The starting design is an antibody Fv modelled against a bacterial KaiB domain protein.

Target: MSNYLLRLYITGNSLNSQRAIANLLKLCREELNNKYQVEIIDVLEEPARAEREKILVTPTLIKQLPPPLQRIIGDLSNRENVICGLDLIDQ

Starting design: VH: QVQLVQSGAEVKKTGSSVKVSCKASGYSDSDGEMHWVRQAPGQALEWMGHFTFKNGETKYNDKFKGRVTLTVDRSMSTAYMELSSLRSEDTAMYYCKTQAFIIEYWGQGTMVTVSS VL: DIVMTQSPDSLAVSLGERATINCKSSQSLVRSDDGINDLTWYQQKPGQPPKLLIYWALVLKSGVPDRFSGSGSGTDFTLTISSLQAEDVAVYYCQNDFSGPYTFGQGTKVEIK

The two are predicted to dock like this:
Amino acid sequence: MSNYLLRLYITGNSLNSQRAIANLLKLCREELNNKYQVEIIDVLEEPARAEREKILVTPTLIKQLPPPLQRIIGDLSNRENVICGLDLIDQ
Amino acid sequence: QVQLVQSGAEVKKTGSSVKVSCKASGYSDSDGEMHWVRQAPGQALEWMGHFTFKNGETKYNDKFKGRVTLTVDRSMSTAYMELSSLRSEDTAMYYCKTQAFIIEYWGQGTMVTVSS
Amino acid sequence: DIVMTQSPDSLAVSLGERATINCKSSQSLVRSDDGINDLTWYQQKPGQPPKLLIYWALVLKSGVPDRFSGSGSGTDFTLTISSLQAEDVAVYYCQNDFSGPYTFGQGTKVEIK
């Protein structure tokens, strides 16, 4: 019933962006068992949105739902840090 | 901001050729590809080919085998799809679509009607 | 060529109920280098070009309502509309973005029951 809403902010199609995307999608497939929605925001295409969300560095992953709002910076390579940092539910 | 505007509807005879244009506005230097997709009335979408902006390479659906030619005029920011040796089954809506990384834009479509 | 097969061909669902569309590819759509599935979902209404809903099997295009979701991997993929709205009446297509020719499924028409 409750879904995670995850938004990944990136800058273009860089290696950091590619790694963060791959790590996020792998995490979603393997740990979150279809209880998630994922959106990817390229700050080059949506700079006003990134400014409103106070995105200072990319990649940045934001858990929008469930509250509270939490964020992790980096390419998401340490899965345990991402799970703990965003208080994600183990499946 | 980015807009793809295609040329107007065409009525053609079998055996002739058609050249559909797709003008991109709001584009800067473009990374990515221009794709062409068609749809016969009441039918599924069908990928025809694409043009890679960076290196000018083309890739075609072998189903059209030599009948499709994709080109780009960079000075006019316009892509072209030419389909030769037209048949009645080529009657379809023809779409251009840009794709770069996670971003895509579609043209409005160009109806091409082929009759004998 | 990769054959994309959708099921069902048409689907009637009551307003507010779940709609589920399946897509099977004849070959795996998983990229070897990063594990991403090159599967795209489109919505198309009469007289309009296709509208992108989901890319890489599960990523929601910005601006698409969160009642839409994608799942699956390899050769089996699903588009789900969790609570059908009147504006969701359309034809839905999956597309192989893995290797050319970038083929589409035959489409699934969704209607209100």

Numbering runs sequentially along each chain rather than following an antibody scheme. Binder residues carry VH or VL, and unprefixed residues belong to the target.

CDR-H3 puts VH F101 against I10, G12, N13 and I21, with VH I102 on I40 and VH I103 on E45. From CDR-L1, VL I36 meets the helix residue L25. CDR-L2 lays VL W56, VL L58 and VL V59 across the surface between that helix and the strand running from Y36 to I40. VL L60 makes a backbone hydrogen bond with V38, and VL S62 hydrogen-bonds to E39 and R49.

All structures and binding changes here are computed predictions, not experimental observations. Each round mutates the working design, which is replaced only when a variant ranks better.

## Round 1

VH F101→Y + VL S62→I is expected to be a much weaker binder. The model cannot place this variant reliably, so there are no new contacts to read. Tyrosine adds a hydroxyl to a ring lying against I10 and I21, while isoleucine removes the hydroxyl that bonds to E39 and R49. Either could be costly, and the pair doesn't separate them.

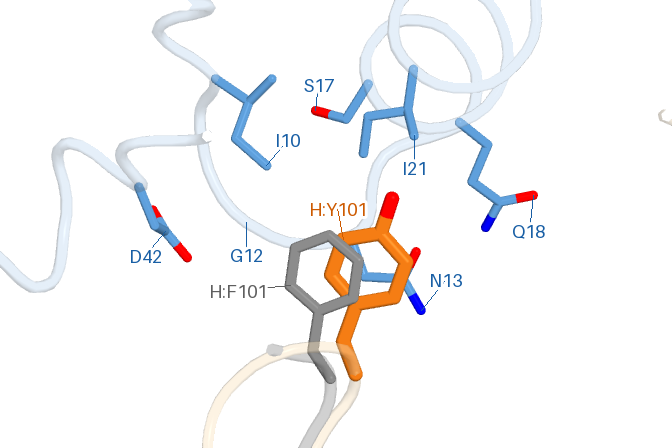
VH F101→Y with I10, G12, N13 and I21 nearby, showing the old side chain in gray, the new one in orange and target residues in blue. In every panel, a dashed line is a polar contact in that particular model; the description keeps to bonds found in a majority of the models.

## Round 2

VL S62→Y alone is strongly disfavored by the calculation. Again the binding position is uncertain. Tyrosine keeps a hydroxyl but holds it much farther out, on a bulky ring. The likely lesson is that the space by E39 and R49 suits a small polar group, which would also fit the isoleucine in round 1.

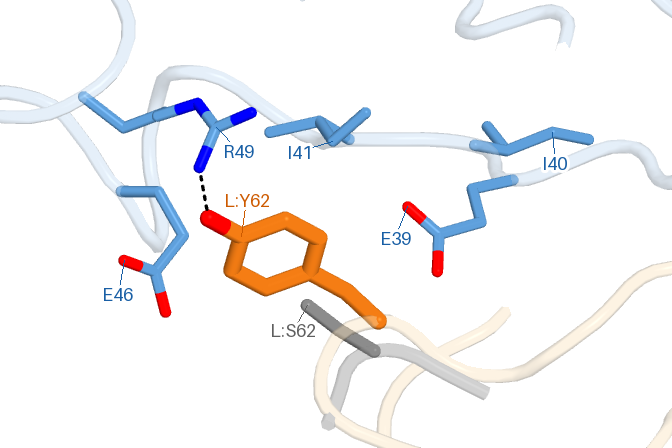
VL S62→Y with target residues including E39, E46 and R49.

## Round 3

With VL I36→F, predicted affinity is lower. Isoleucine touches only L25, whereas the ring spreads along the helix to I21 and A22 as well. The contacts don't explain the decline. Perhaps the ring fits awkwardly there, but in any case touching more of the target is not enough.

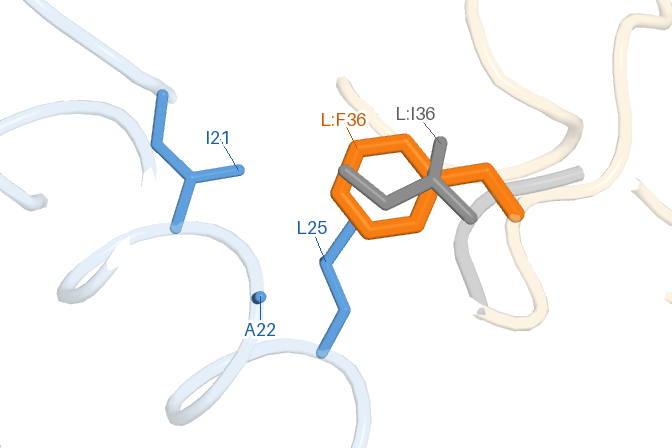
VL I36→F beside I21, A22 and L25.

## Round 4

VL Y55→R + VL L58→K ranks far worse. No dependable pose emerges. The framework residue VL Y55 only grazes I40, while VL L58 rests against L25, Y36 and V38. Two positive charges beside this largely hydrophobic surface would plausibly be expensive to shield from water, though the blame can't be divided.

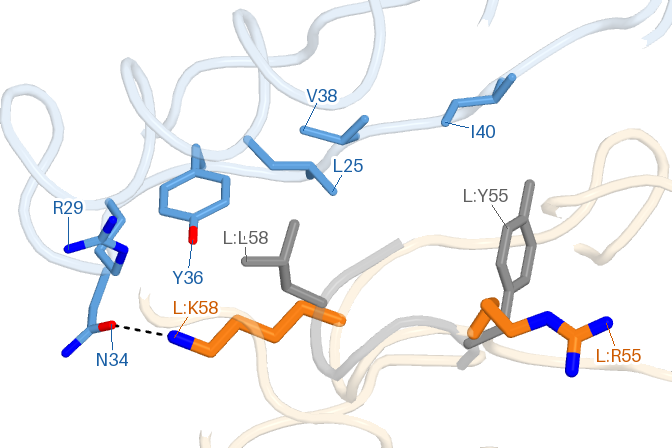
VL Y55→R + VL L58→K with L25, Y36, V38 and I40 among the target residues.

## Round 5

VL V59→F is computed to be highly unfavorable. Valine sits against L25, V38, E39 and I40. Phenylalanine gains I21 and gives up E39, and its neighbors suffer: VL W56 loses L25 and VL L58 loses V38. That suggests a site valine already fills, where a ring displaces the surrounding packing.

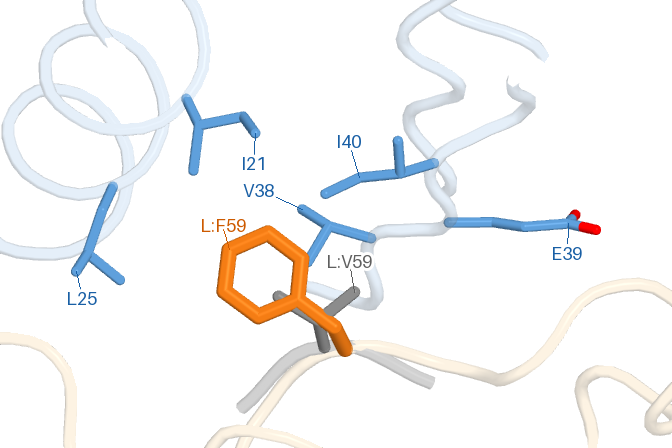
VL V59→F among I21, L25, V38, E39 and I40.

## Round 6

VL L60→V leaves predicted affinity essentially unchanged. The backbone hydrogen bond with V38 survives, although VL L58 loses its contact with that residue. A bond between main chains needs no particular side chain, which probably explains the tolerance. The working design keeps leucine.

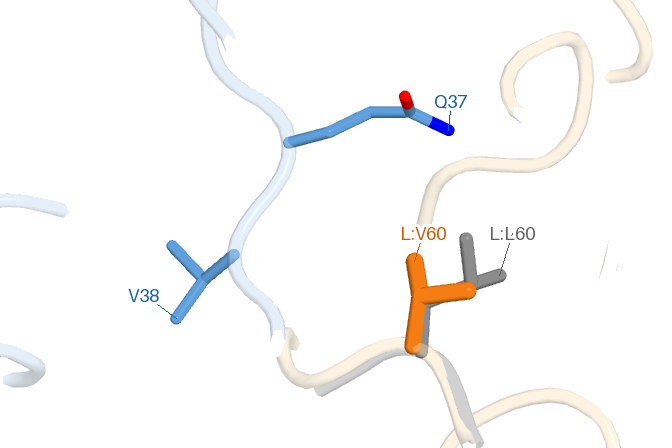
VL L60→V next to Q37 and V38.

## Round 7

The calculation heavily disfavors VH F101→W + VL V59→W. It finds no trustworthy arrangement for the complex. Both positions are already well surrounded, VH F101 near I10 and I21 and VL V59 between L25 and the strand. Overfilling is a reasonable guess, and it agrees with round 5, but neither tryptophan is tested alone.

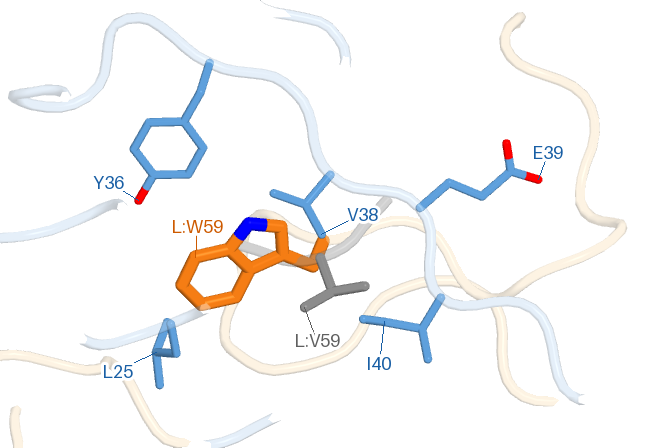
VL V59→W with L25, Y36, V38, E39 and I40.

## Round 8

VH I103→T + VL V30→A is expected to be a stronger binder. Isoleucine lies against E45, and threonine only brushes it. VL position 30, in CDR-L1, has no consistent contact with the target before or after.

Taking a greasy side chain away from a carboxylate may help, and the alanine could alter how its loop sits. The contacts settle neither idea, so the credit goes to the pair. Both mutations enter the working design.

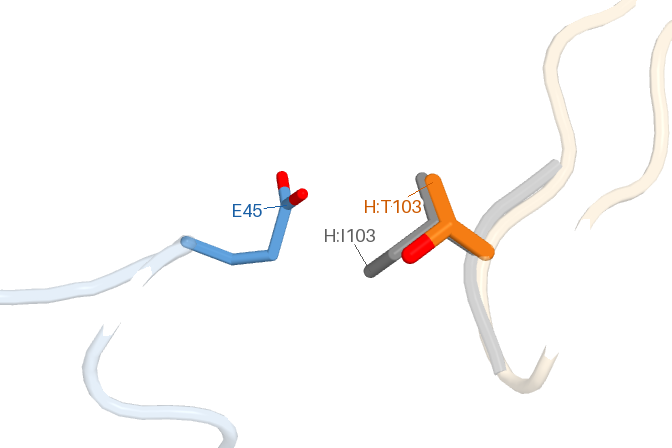
VH I103→T beside E45.

## Round 9

For VL D34→R + VL Y55→S, predicted affinity is far lower. The aspartate lightly touches A22 and R29, and the tyrosine skims I40. Neither replacement keeps a lasting contact, and VL I36 comes off L25 too. Swapping a negative charge for a positive one near R29 may push CDR-L1 away, while losing the tyrosine ring may leave nearby loops less supported. These effects can't be separated here.

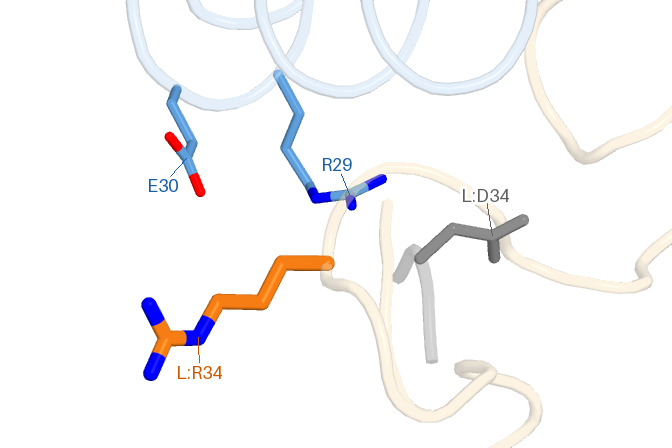
VL D34→R near R29 and E30, with the old binder laid onto the new pose.

## Round 10

VL L58→V ranks better. In the current working design the leucine's only firm contact is L25, and valine rests on Y36 instead. VL W56 loses L25, but across the interface VH Y105 gains a hydrogen bond to E45.

The shorter, still hydrophobic side chain may let the Fv settle a little differently, bringing CDR-H3 into reach for that bond. This mutation is tested alone, so the predicted gain is its own. It joins the working design.

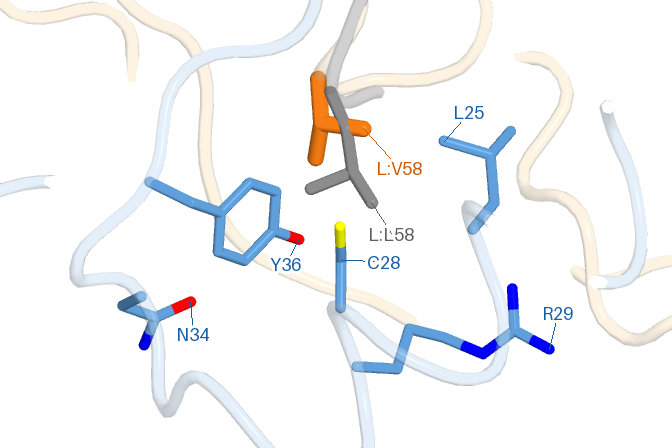
VL L58→V with target residues including L25, R29 and Y36.

## Round 11

VL G35→A + VL I36→S is computed to be very unfavorable. The model fails to settle on a pose. In the working design, VL G35 makes a backbone hydrogen bond with R29 and VL I36 covers L25. Alanine may restrict a turn that needs glycine's flexibility, and serine is a poor partner for leucine. Either could loosen CDR-L1 from the helix.

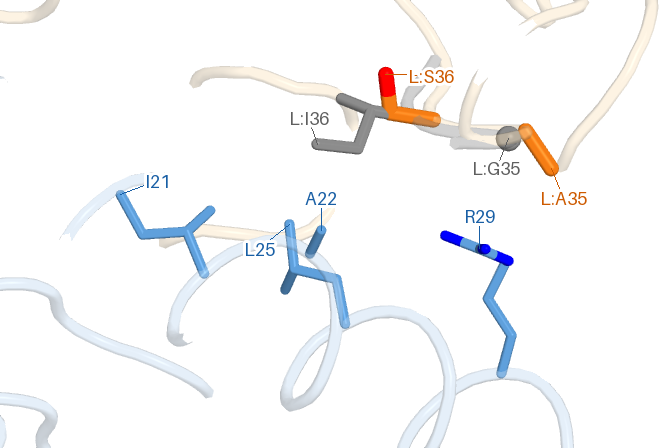
VL G35→A + VL I36→S by I21, A22, L25 and R29, with the variant laid onto the earlier design's pose.

## Round 12

VH I102→F + VL V58→A is expected to be a far weaker binder. The new ring keeps I40 and adds I10, alanine still touches Y36, and VL I36 picks up A22. However, VH F101 loses G12 and I21, and the bond from VH Y105 to E45 disappears. The ring may be crowding its neighbor out of place, or alanine may be too small to maintain the fit that valine gives.

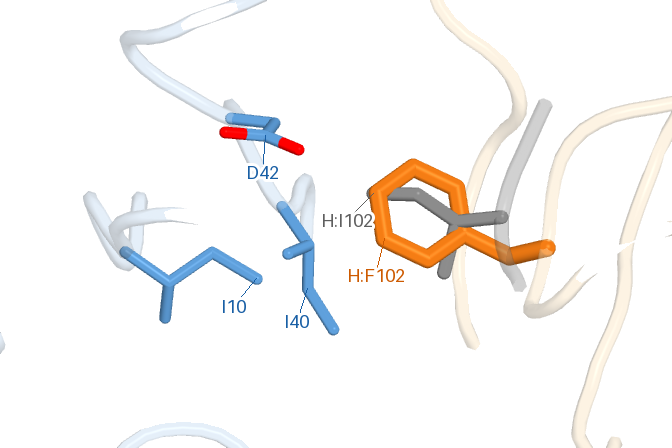
VH I102→F near I10, I40 and D42.

## Round 13

VL V59→W + VL L60→I ranks much worse. The placement is too uncertain to yield contacts. Since VL position 60 accepted another branched aliphatic residue in round 6, and VL position 59 did poorly with a ring in round 5, tryptophan is the likelier cause. Wedged between L25 and the strand, it could also disrupt the adjacent backbone bond to V38.

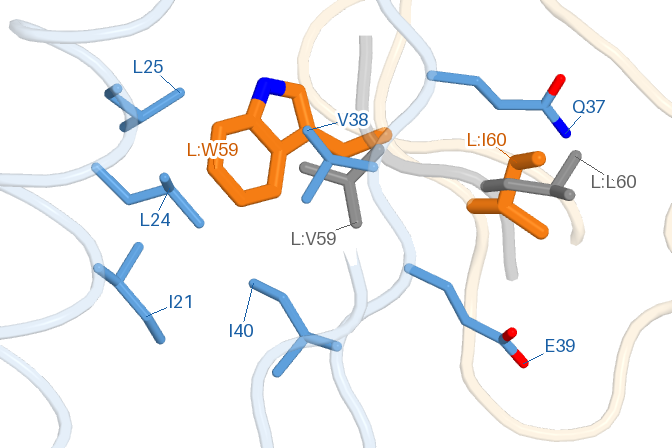
VL V59→W + VL L60→I with L25, Q37, V38, E39 and I40 among the residues drawn.

## Round 14

VL V59→P lowers predicted affinity sharply. Proline keeps L25, V38 and I40 but loses E39. Elsewhere VL V58 gains L25 and V38, and VL I36 gains A22. Against that, VL D34 and VL G35 lose their backbone hydrogen bonds with R29, and VH Y105 loses its bond to E45.

Proline is close to valine in size, so its constrained backbone may be shifting the whole Fv. Together with the aromatic variants, this suggests the position needs valine's shape as well as its compactness.

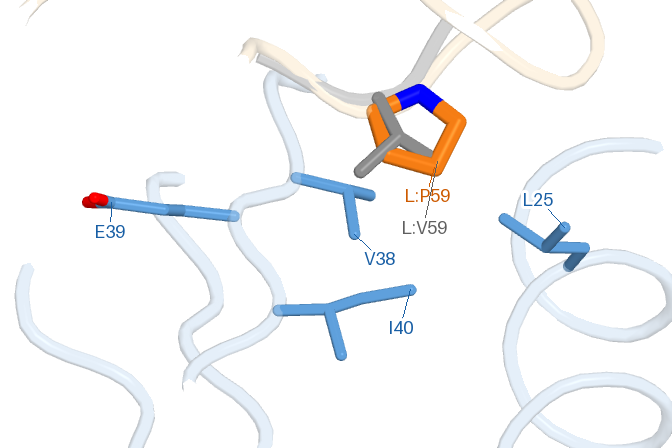
VL V59→P against L25, V38, E39 and I40.

## Round 15

VL I36→W is strongly disfavored by the calculation. Like phenylalanine in round 3, tryptophan extends from L25 to I21 and A22. This time VL V59 also loses L25. Both rings reach more of the helix and both rank worse, so extra bulk here probably interferes with how the rest of VL sits.

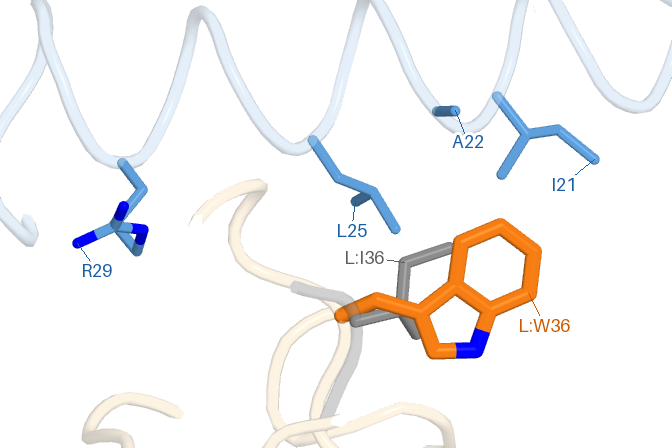
VL I36→W alongside I21, A22, L25 and R29.

## Round 16

VH F101→N is computed to be severely unfavorable. Asparagine retains only N13, giving up I10, G12 and I21. A small amide cannot cover the two isoleucines as the ring does, and that lost hydrophobic burial is the likely cost. Tyrosine and tryptophan appeared only in pairs, so this is the cleanest evidence for phenylalanine here.

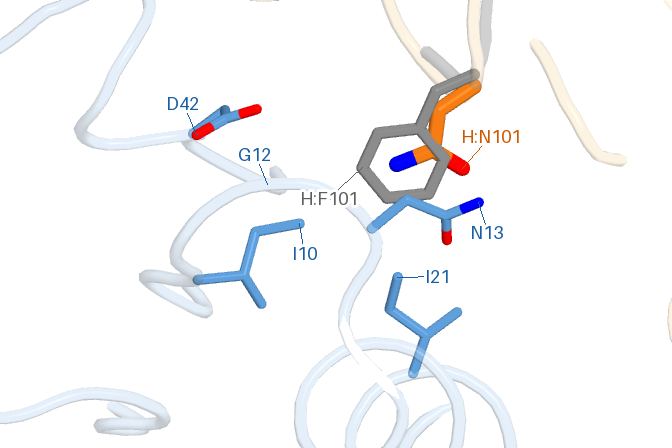
VH F101→N with I10, G12, N13, I21 and D42.

## The final design

The best design overall is the one from round 10, carrying VH I103→T + VL V30→A + VL L58→V. It is expected to be a stronger binder than the start, and its interface is modelled with confidence.

Final design: VH: QVQLVQSGAEVKKTGSSVKVSCKASGYSDSDGEMHWVRQAPGQALEWMGHFTFKNGETKYNDKFKGRVTLTVDRSMSTAYMELSSLRSEDTAMYYCKTQAFITEYWGQGTMVTVSS VL: DIVMTQSPDSLAVSLGERATINCKSSQSLARSDDGINDLTWYQQKPGQPPKLLIYWAVVLKSGVPDRFSGSGSGTDFTLTISSLQAEDVAVYYCQNDFSGPYTFGQGTKVEIK

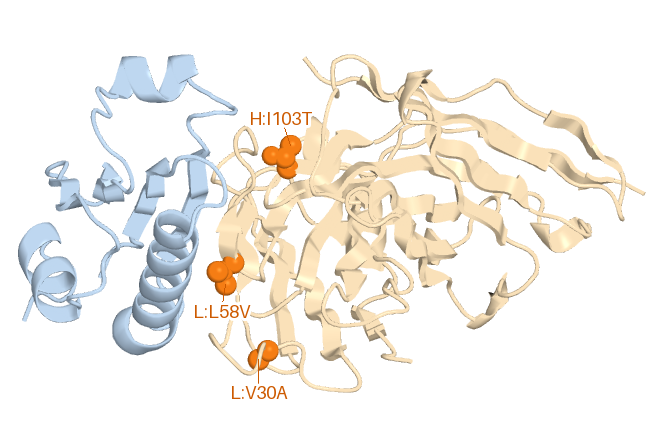
The whole final complex, with the target in pale blue, the binder in pale orange and side chains that differ from the start as orange spheres.

## What this target wants

The predictions favor a close hydrophobic fit over I10, I21, L25, V38 and I40. That means phenylalanine at VH 101, isoleucine at VL 36 and valine at VL 59, supported by VH I102 and VL W56. At VL 58, valine against Y36 is preferred to leucine.

Around that core they favor keeping the polar contacts: a small serine at VL 62 for E39, E46 and R49, VH Y105 for E45, and the backbone bonds of VL D34 and VL G35 with R29. VL 60 pairs with V38 through its backbone and accepts leucine or valine. The framework residues VL D66, VL F68 and VL S69 also meet Q37, though no round tests them. Threonine at VH 103 and alanine at VL 30 are favored as a pair.

The calculation argues against aromatic rings at VL 36, 59 and 62, proline at VL 59, and a small polar residue at VH 101. Positive charges near the hydrophobic patch or R29 also look risky, on the evidence of paired mutations only. Both predicted gains come from smaller side chains beside the core, while every variant that introduces a larger aromatic ranks worse, even when it reaches more of the target.